# Designing a minibinder against a DUF1684 protein

Let's begin with a tyrosine. It sat on a loop of our target, a DUF1684 domain-containing protein from Bacteroidota, and both helices of an 80-residue minibinder reached it. Every structure and binding effect you'll meet here came from modeling, and none was tested experimentally.

Here is the target: MQSYRDSVDQVFADPERSILPEADLEHFDGLHYFEIDEKWRVKARFKRVYFRRSFKMKTSTDRLPVYKPYGKFIFSVDGVQYELRVYRNMDKEIQKRYGMYLFMPFTDLTNNESTYGGGRYLDFKPEDLAAGYIDFNRCYNPYCAYNSRYSCPVPPLENHLELAVEAGVKKWHD

And here is the starting binder: GDDDDDDSEDGLAKLRAEFEASMESLFEYFAGQFEKLAEKLENGEDPEKTLEEMEDLYVAFMMLVEADIEDFLEALEALQ

The predicted pose of the binder on its target:
């Protein structure tokens, strides 16, 4: 986990690779995270879903990227069961570059408090779906949290958790 | 076309086509991943680790195929 977080910081610090505005890049000293907590590596069962149409996911802009519900994770935290849907990005260029790009945007009770108000994201490769867990310590911010020029998916309402997911990246400064 | 056809006899045909596409996507993805690992073995790159990765990948592939089949059969039964 820490080497992953160090790798992300290296990309953000690199002027040729960073999504940060120049002003923020000049003062960048690392992203802020919750402490890594094994509680937030949650056992989860993946279930494929059928009979779901592709849809236009809302974003922070007029852009409406096409996603298709692919499956869902079913998991429990402190004895309470939750579900999060996983979506396949149907953009042909994304499919060529990454193959099966699987995307899990979500909101929770930390948003606009300790974490970004627009929610957070997790990505999955197909083999990750069989792993039997969700690692919320790996969740990341939409690019919009760092640079308003980006167009970012808004997590669907069905992916809201009535749970404080105190894991992963914290909100970026204003 | 109209989206309401999902509740008709066309629903079975659409479900079957979706399952076929799902299985094709899984096979294509995993075949590509196995090919990458096979290239590593051919190049002599960390063969013990690479073989371990191939075994893990095979297990993941089989689990997803089984889950996909089970979920397809469940969806099929719900149509009938």
């Amino acid at each position: 986990m820490q080497s992953y977080r160090d790798s992300v910081d290296q990309v953000f610090a690199d002027p040729e690779r960073s999504i940060l505005p120049e002003a923020d890049l000049e003062h960048f000293d690392g992203l802020h995270y919750f402490e890594i907590d094994e509680k937030w590596r949650v056992k989860a069962r993946f279930k494929r879903v059928y009979f779901r149409r592709s849809f236009k996911m809302k974003t922070s802009t007029d852009r409406l990227p096409v996603y298709k519900p692919y499956g869902k994770f079913i998991f429990s935290v402190d004895g309470v069961q939750y579900e999060l849907r996983v979506y396949r990005n149907m953009d042909k260029e994304i499919q060529k570059r990454y193959g099966m790009y699987l995307f899990m945007p979500f909101t929770d009770l930390t948003n606009n408090e300790s974490t970004y108000g627009g929610g957070r994201y997790l990505d999955f490769k197909p083999e990750d779906l069989a792993a039997g867990y969700i690692d919320f310590n790996r969740c990341y911010n939409p690019y919009c949290a760092y640079n308003s020029r980006y167009s970012c998916p808004v997590p669907p309402l069905e992916n809201h958790l009535e749970l404080a997911v105190e894991a992963g990246v914290k909100k970026w400064h204003d | 076309g109209d989206d309401d056809d999902d509740d008709s006899e066309d629903g079975l045909a659409k479900l079957r086509a979706e399952f076929e596409a799902s299985m094709e996507s899984l096979f294509e993805y995993f075949a590509g991943q196995f090919e990458k690992l096979a290239e590593k073995l051919e190049n002599g790159e960390d063969p013990e680790k690479t073989l371990e990765e191939m075994e893990d990948l095979y297990v993941a592939f089989m689990m997803l195929v089984e889950a996909d089949i089970e979920d397809f059969l469940e969806a099929l039964e719900a149509l009938q």

That tyrosine was the target's Tyr50, next to Phe51. The site also took in Lys47, Arg48 and Lys68 on strands, and a helical patch running from Pro126 to Ala130. Each design carried one or more swaps in the binder and was compared with the running best, initially the starting sequence.

## 1. D2Y and Y29I

Once D2Y and Y29I were introduced, the predicted interaction weakened sharply, with no reliable pose. The binder's Asp2 had made no steady contact, whereas its Tyr29 had rested against the target's Pro126 and Glu127, hydrogen-bonding to the latter. Isoleucine cannot make that bond, so I suspect position 29, though the swaps came together.

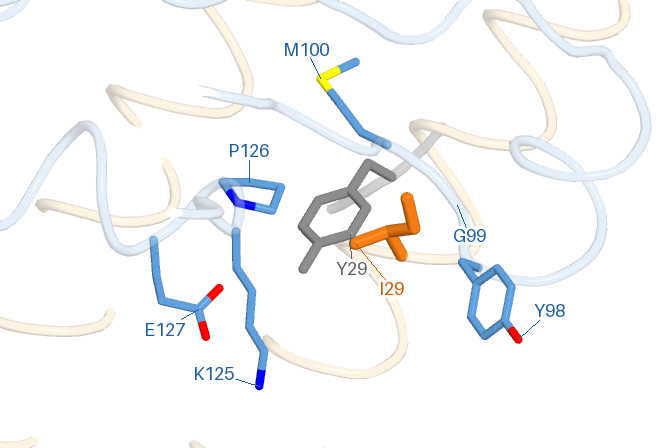
Y29I near the target's Met100, Pro126 and Glu127, with the old side chain gray, the new one orange and target residues blue. Here and below, any dashes link polar atoms that lie close in one sampled model; the text counts only contacts that most of the models share.

## 2. E74W

With E74W in the sequence, predicted affinity was lower. Glu74, on the binder's second helix, had formed a salt bridge with the target's Lys47. The variant could not be placed confidently, but giving up that charge pair was a plausible cost.

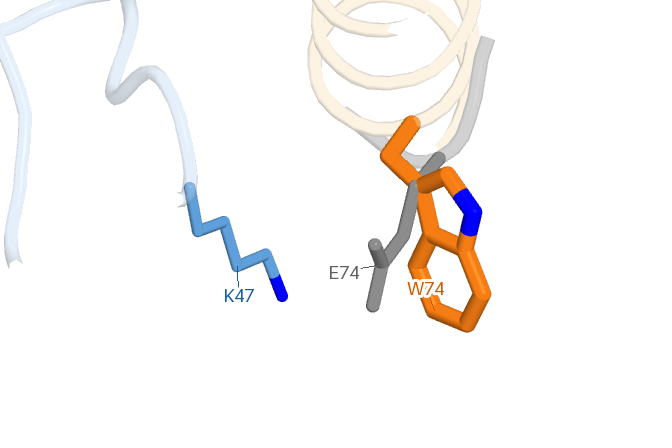
E74W beside the target's Lys47.

## 3. E18R and S22N

The design with E18R and S22N was modeled as a far weaker binder, its placement uncertain. On the first helix, Glu18 had touched the target's Tyr50, hydrogen-bonded to the Phe51 backbone and paired with Lys68, while Ser22 had hydrogen-bonded to Arg48. An added arginine probably suited these positive neighbors poorly.

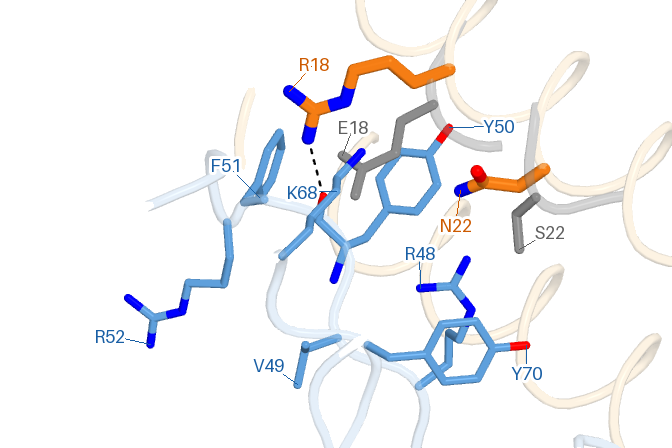
E18R and S22N near the target's Arg48, Tyr50, Phe51 and Lys68.

## 4. L15E, L26K and L64M

Once L15E, L26K and L64M went in, the computed interaction weakened, and no dependable pose emerged. The binder's Leu15 had lain against the target's Tyr50 and Phe51, Leu26 had grazed Tyr70 and Met100, and Leu64 had covered Pro126, Leu129 and Ala130. Putting charges on greasy surfaces may have hurt, but we can't apportion the blame.

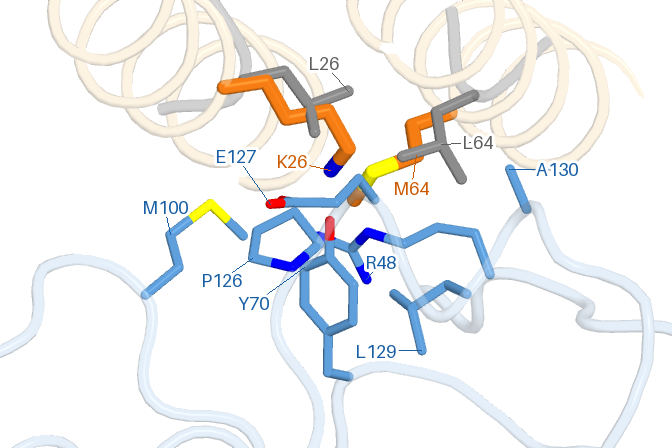
L64M and L26K, overlaid on the earlier pose, near the target's Tyr70, Met100, Pro126 and Leu129.

## 5. S22D

With S22D, expected affinity was higher. The serine's hydrogen bond to the target's Arg48 became a salt bridge, and the aspartate also touched and hydrogen-bonded to Tyr70. The binder's Glu18 paired with Arg48 too, although its Met63 and Leu64 slipped off Ala130. Matching the target's positive charge apparently outweighed that loss, and this became the running best.

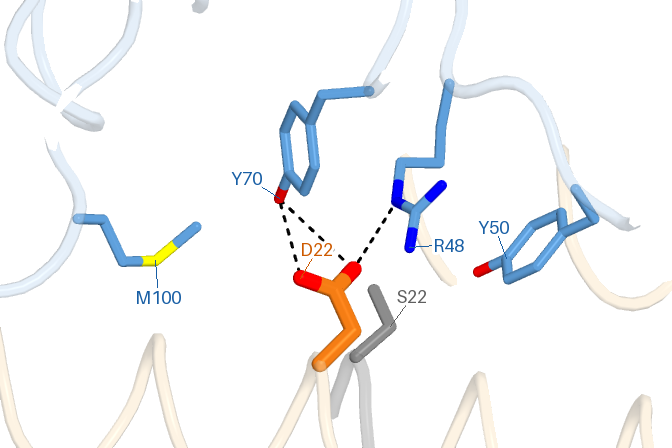
S22D among the target's Arg48, Tyr50 and Tyr70.

## 6. F19L and E74D

As a variant of the running best, F19L with E74D was predicted to bind much more weakly, and its pose was unresolved. The binder's Phe19 had leaned on the target's Tyr50, and Glu74 had reached Lys47. Both replacements kept the general chemistry but were smaller, so either might have fallen short.

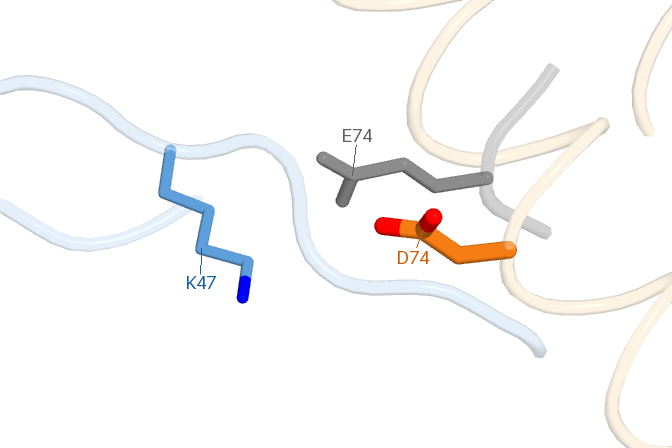
E74D beside the target's Lys47.

## 7. Q33K and A67T

Once Q33K and A67T were introduced, the modeled interaction strengthened. Neither old residue had a steady partner. The binder's new Lys33 formed a salt bridge with the target's Glu127, despite the like charge of Lys125 nearby, and Thr67 brushed Phe46 and Arg48. Either could have helped, and both were carried forward.

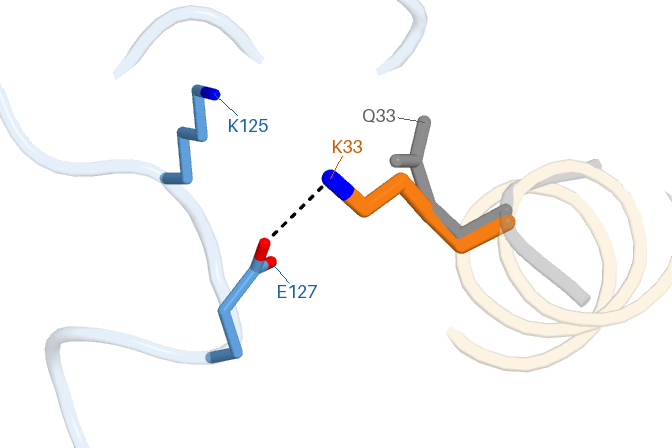
Q33K near the target's Lys125 and Glu127.

## 8. D71G and L79I

With D71G and L79I in place, predicted affinity rose, giving a new running best. That may surprise you, because the binder's Asp71 had paired with the target's Lys47 and hydrogen-bonded to the Arg48 backbone, whereas glycine only skimmed Arg48 and Tyr50. Ile79 kept the leucine's contact with Phe51.

Elsewhere, the binder's Asp22 traded Tyr70 for Tyr50, Tyr29 gained Met100, and Glu18 lost Arg48. Perhaps the binder settled more comfortably, but the contacts don't clearly explain the gain.

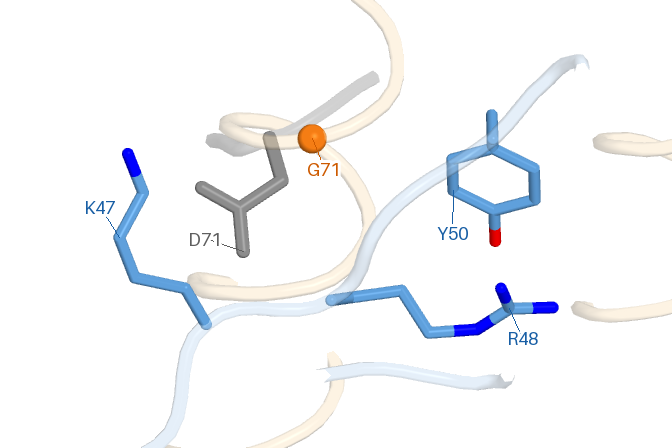
D71G near the target's Lys47, Arg48 and Tyr50.

## 9. F30D and E74D

The variant carrying F30D and E74D was computed to be a far weaker binder, without a trustworthy pose. The binder's Phe30 had covered the target's Pro126 and Glu127, where aspartate would offer little nonpolar surface and face a like charge. Shortening Glu74 may also have strained its bridge to Lys47.

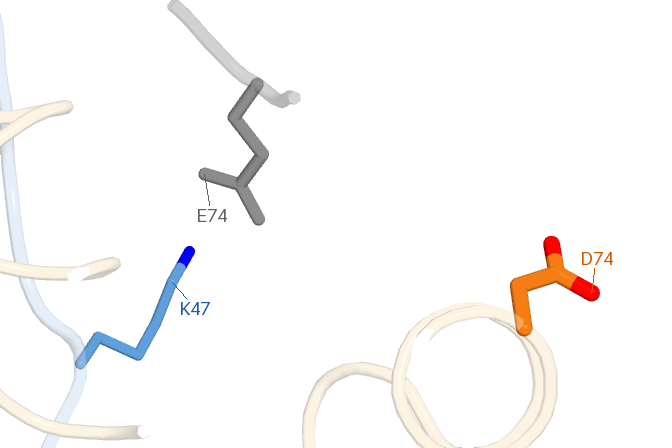
E74D, overlaid on the earlier pose, beside the target's Lys47.

## 10. G11M and E18Y

Once G11M and E18Y were introduced, the predicted interaction weakened greatly, leaving the binding geometry uncertain. The binder's Gly11 had only grazed the target's Phe51, and methionine might have crowded it. Tyrosine at 18, meanwhile, had no charge to offer the target's Lys68.

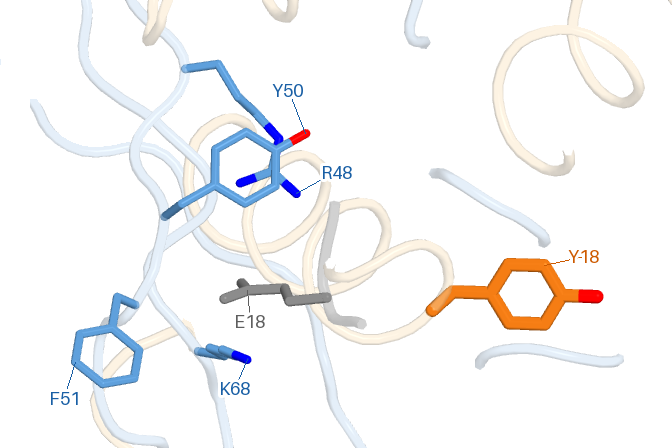
E18Y, overlaid on the earlier pose, near the target's Tyr50, Phe51 and Lys68.

## 11. E18R and I79V

With E18R and I79V, computed affinity was much lower. The binder's Arg18 put a positive charge near the target's Lys68 and lost the glutamate's hold on Tyr50 and Phe51. Val79 left Phe51 and just brushed Arg52, while the binder's Leu15 also came off Phe51. Repulsion and thinner packing probably both mattered.

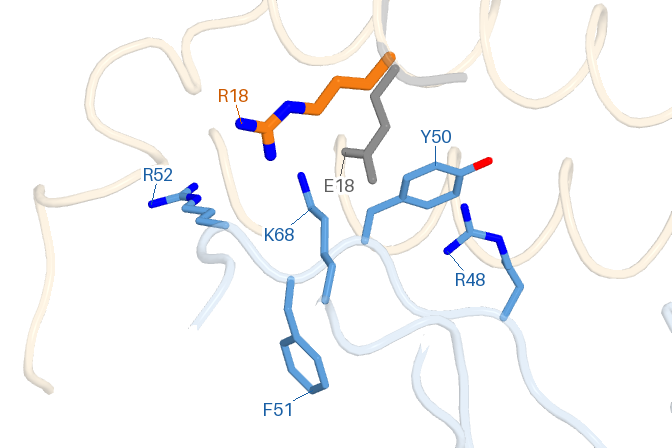
E18R near the target's Tyr50, Phe51 and Lys68.

## 12. Y29V

As a variant of the running best, Y29V was a far weaker binder in the model. The tyrosine had spanned the target's Met100, Pro126 and Glu127, hydrogen-bonding to the last, while valine hardly reached Glu127. The binder's Phe30 also lost Pro126, and Glu18 lost its bond to Phe51. This lone swap suggested that the ring and hydroxyl helped seat the whole helix.

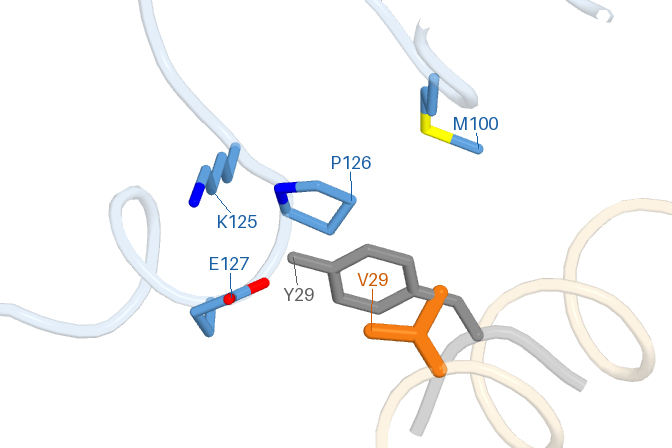
Y29V near the target's Met100, Pro126 and Glu127.

## 13. E18N

Once E18N was introduced, the modeled interaction weakened drastically. Asparagine still hydrogen-bonded to the target's Lys68, but the salt bridge, the Phe51 backbone bond and the Tyr50 contact were gone. The binder's Asp22 and Ala75 also stopped packing against Tyr50. Polarity alone seemed insufficient without glutamate's charge and reach.

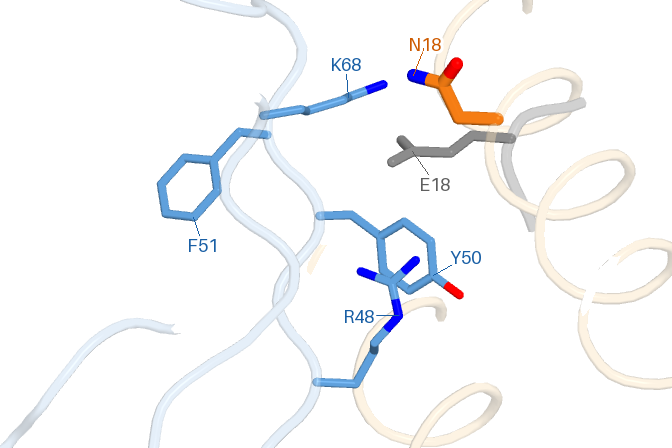
E18N near the target's Tyr50, Phe51 and Lys68.

## 14. G11W, L64A and G71P

With G11W, L64A and G71P in the sequence, expected affinity fell steeply, and no convincing pose was found. I can offer three suspects. Tryptophan might have crowded the target's Phe51, alanine would cover less of Pro126, Leu129 and Ala130, and proline could have kinked the binder's second helix.

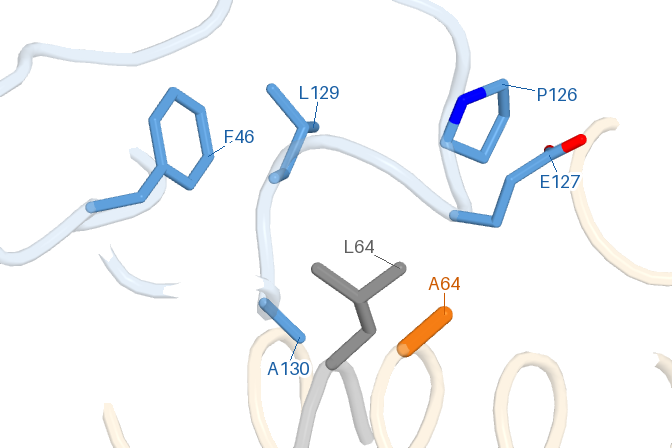
L64A near the target's Pro126, Leu129 and Ala130.

## 15. Y29M and A60R

The design with Y29M and A60R was predicted to be a much weaker binder. The binder's Met29 kept only the target's Pro126. Arg60, replacing an alanine that had rested on Glu127, bonded to that residue's backbone and touched Ala130 and Ala131. But the binder's Phe30 lost Pro126 and Leu64 lost Leu129. The new contacts apparently couldn't compensate, consistent with a need for Tyr29.

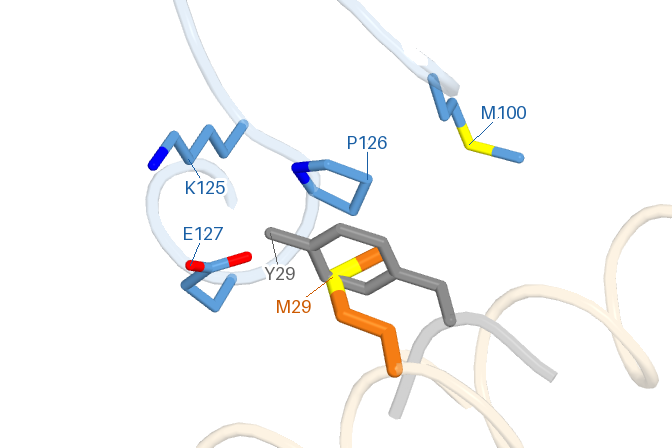
Y29M near the target's Met100, Pro126 and Glu127.

## 16. G11A, M63I and D68S

Once G11A, M63I and D68S were introduced, the computed interaction strengthened, and all were kept in the running best. The binder's Ala11 now sat against the target's Phe51, and Ile63 touched Ala130 as methionine had. Ser68 gave up the aspartate's salt bridge with Arg48 and nestled against Tyr50. Closer packing around the aromatic loop may have paid, though no swap was isolated.

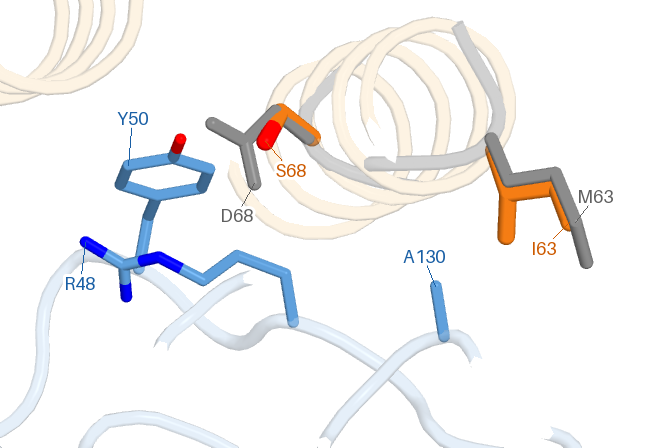
D68S and M63I near the target's Arg48, Tyr50 and Ala130.

## 17. D6E, S25N and K49E

With D6E, S25N and K49E, predicted affinity was essentially unchanged, so the running best stood. Binder positions 6 and 49 had no steady target contact before or after. Ser25 had skimmed the target's Met100, and asparagine merely added a glancing touch on Arg88.

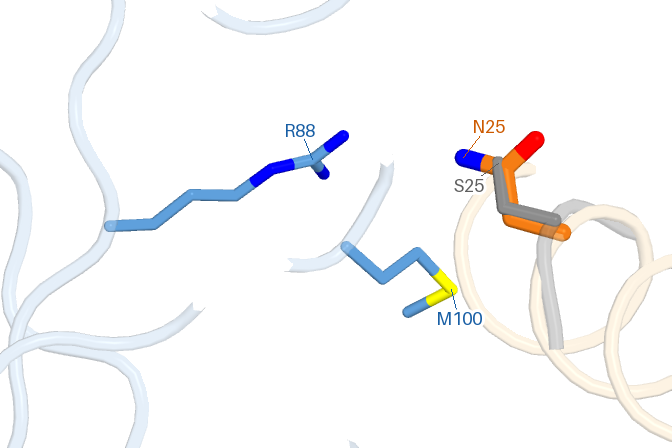
S25N near the target's Arg88 and Met100.

## 18. K33E and L57E

The variant with K33E and L57E was modeled as about equally effective, and was not adopted. The binder's Lys33 bridge to the target's Glu127 vanished, and both new glutamates lay near that like charge. Relief from the target's Lys125 may have compensated, as may new packing of the binder's Glu57 on Glu127 and Thr67 on Phe46. The bridge, at least, looked dispensable.

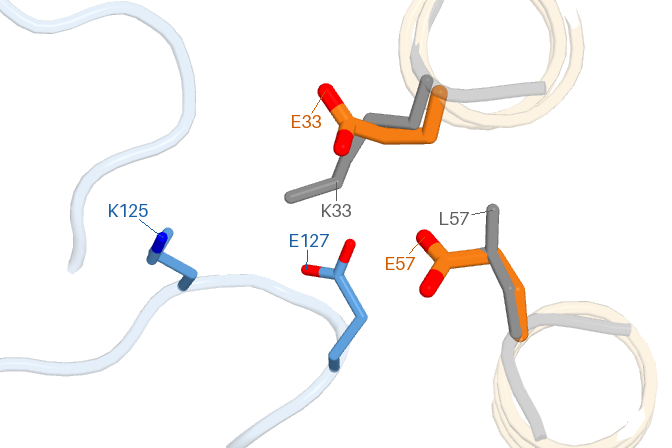
K33E and L57E near the target's Lys125 and Glu127.

## What this target wants

The best overall was design 16, with a confidently modeled interface and predicted binding far stronger than at the start. It carried G11A, S22D, Q33K, M63I, A67T, D68S, D71G and L79I.

Here is its sequence: GDDDDDDSEDALAKLRAEFEADMESLFEYFAGKFEKLAEKLENGEDPEKTLEEMEDLYVAFMILVETSIEGFLEALEAIQ

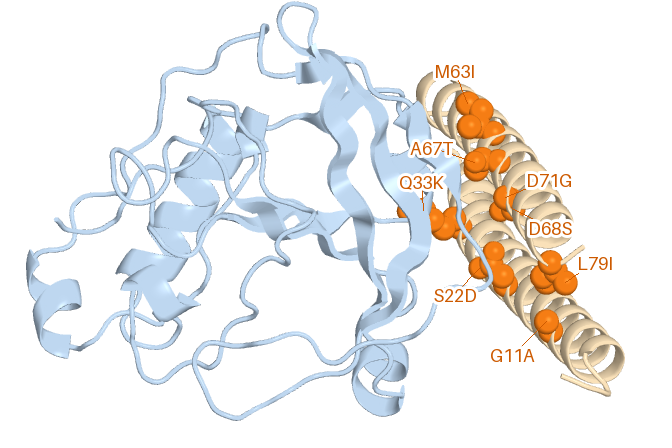
The final complex, with the target pale blue, the binder pale orange and side chains that differ from the start as orange spheres.

So what did the predictions favor? First, acids facing the target's positive charges: the binder's Glu18 for Lys68, Asp22 for Arg48 and Glu74 for Lys47. Second, the binder's Tyr29, with its ring and hydroxyl spanning the target's Met100, Pro126 and Glu127. Single swaps supported each of those choices.

On less direct evidence, they favored surrounding the target's Tyr50 and Phe51 with the binder's nonpolar Leu15, Phe19, Phe72 and Ile79, alongside small residues at 11, 68 and 71. The binder's Phe30, Ile63 and Leu64 covered the helical patch, and its Thr67 hydrogen-bonded to the backbone of the target's Phe46 and Arg48.

The predictions argued against neutral or positive residues at binder position 18, against replacing Tyr29 with an aliphatic side chain and, more tentatively, against putting charges in place of the central nonpolar contacts.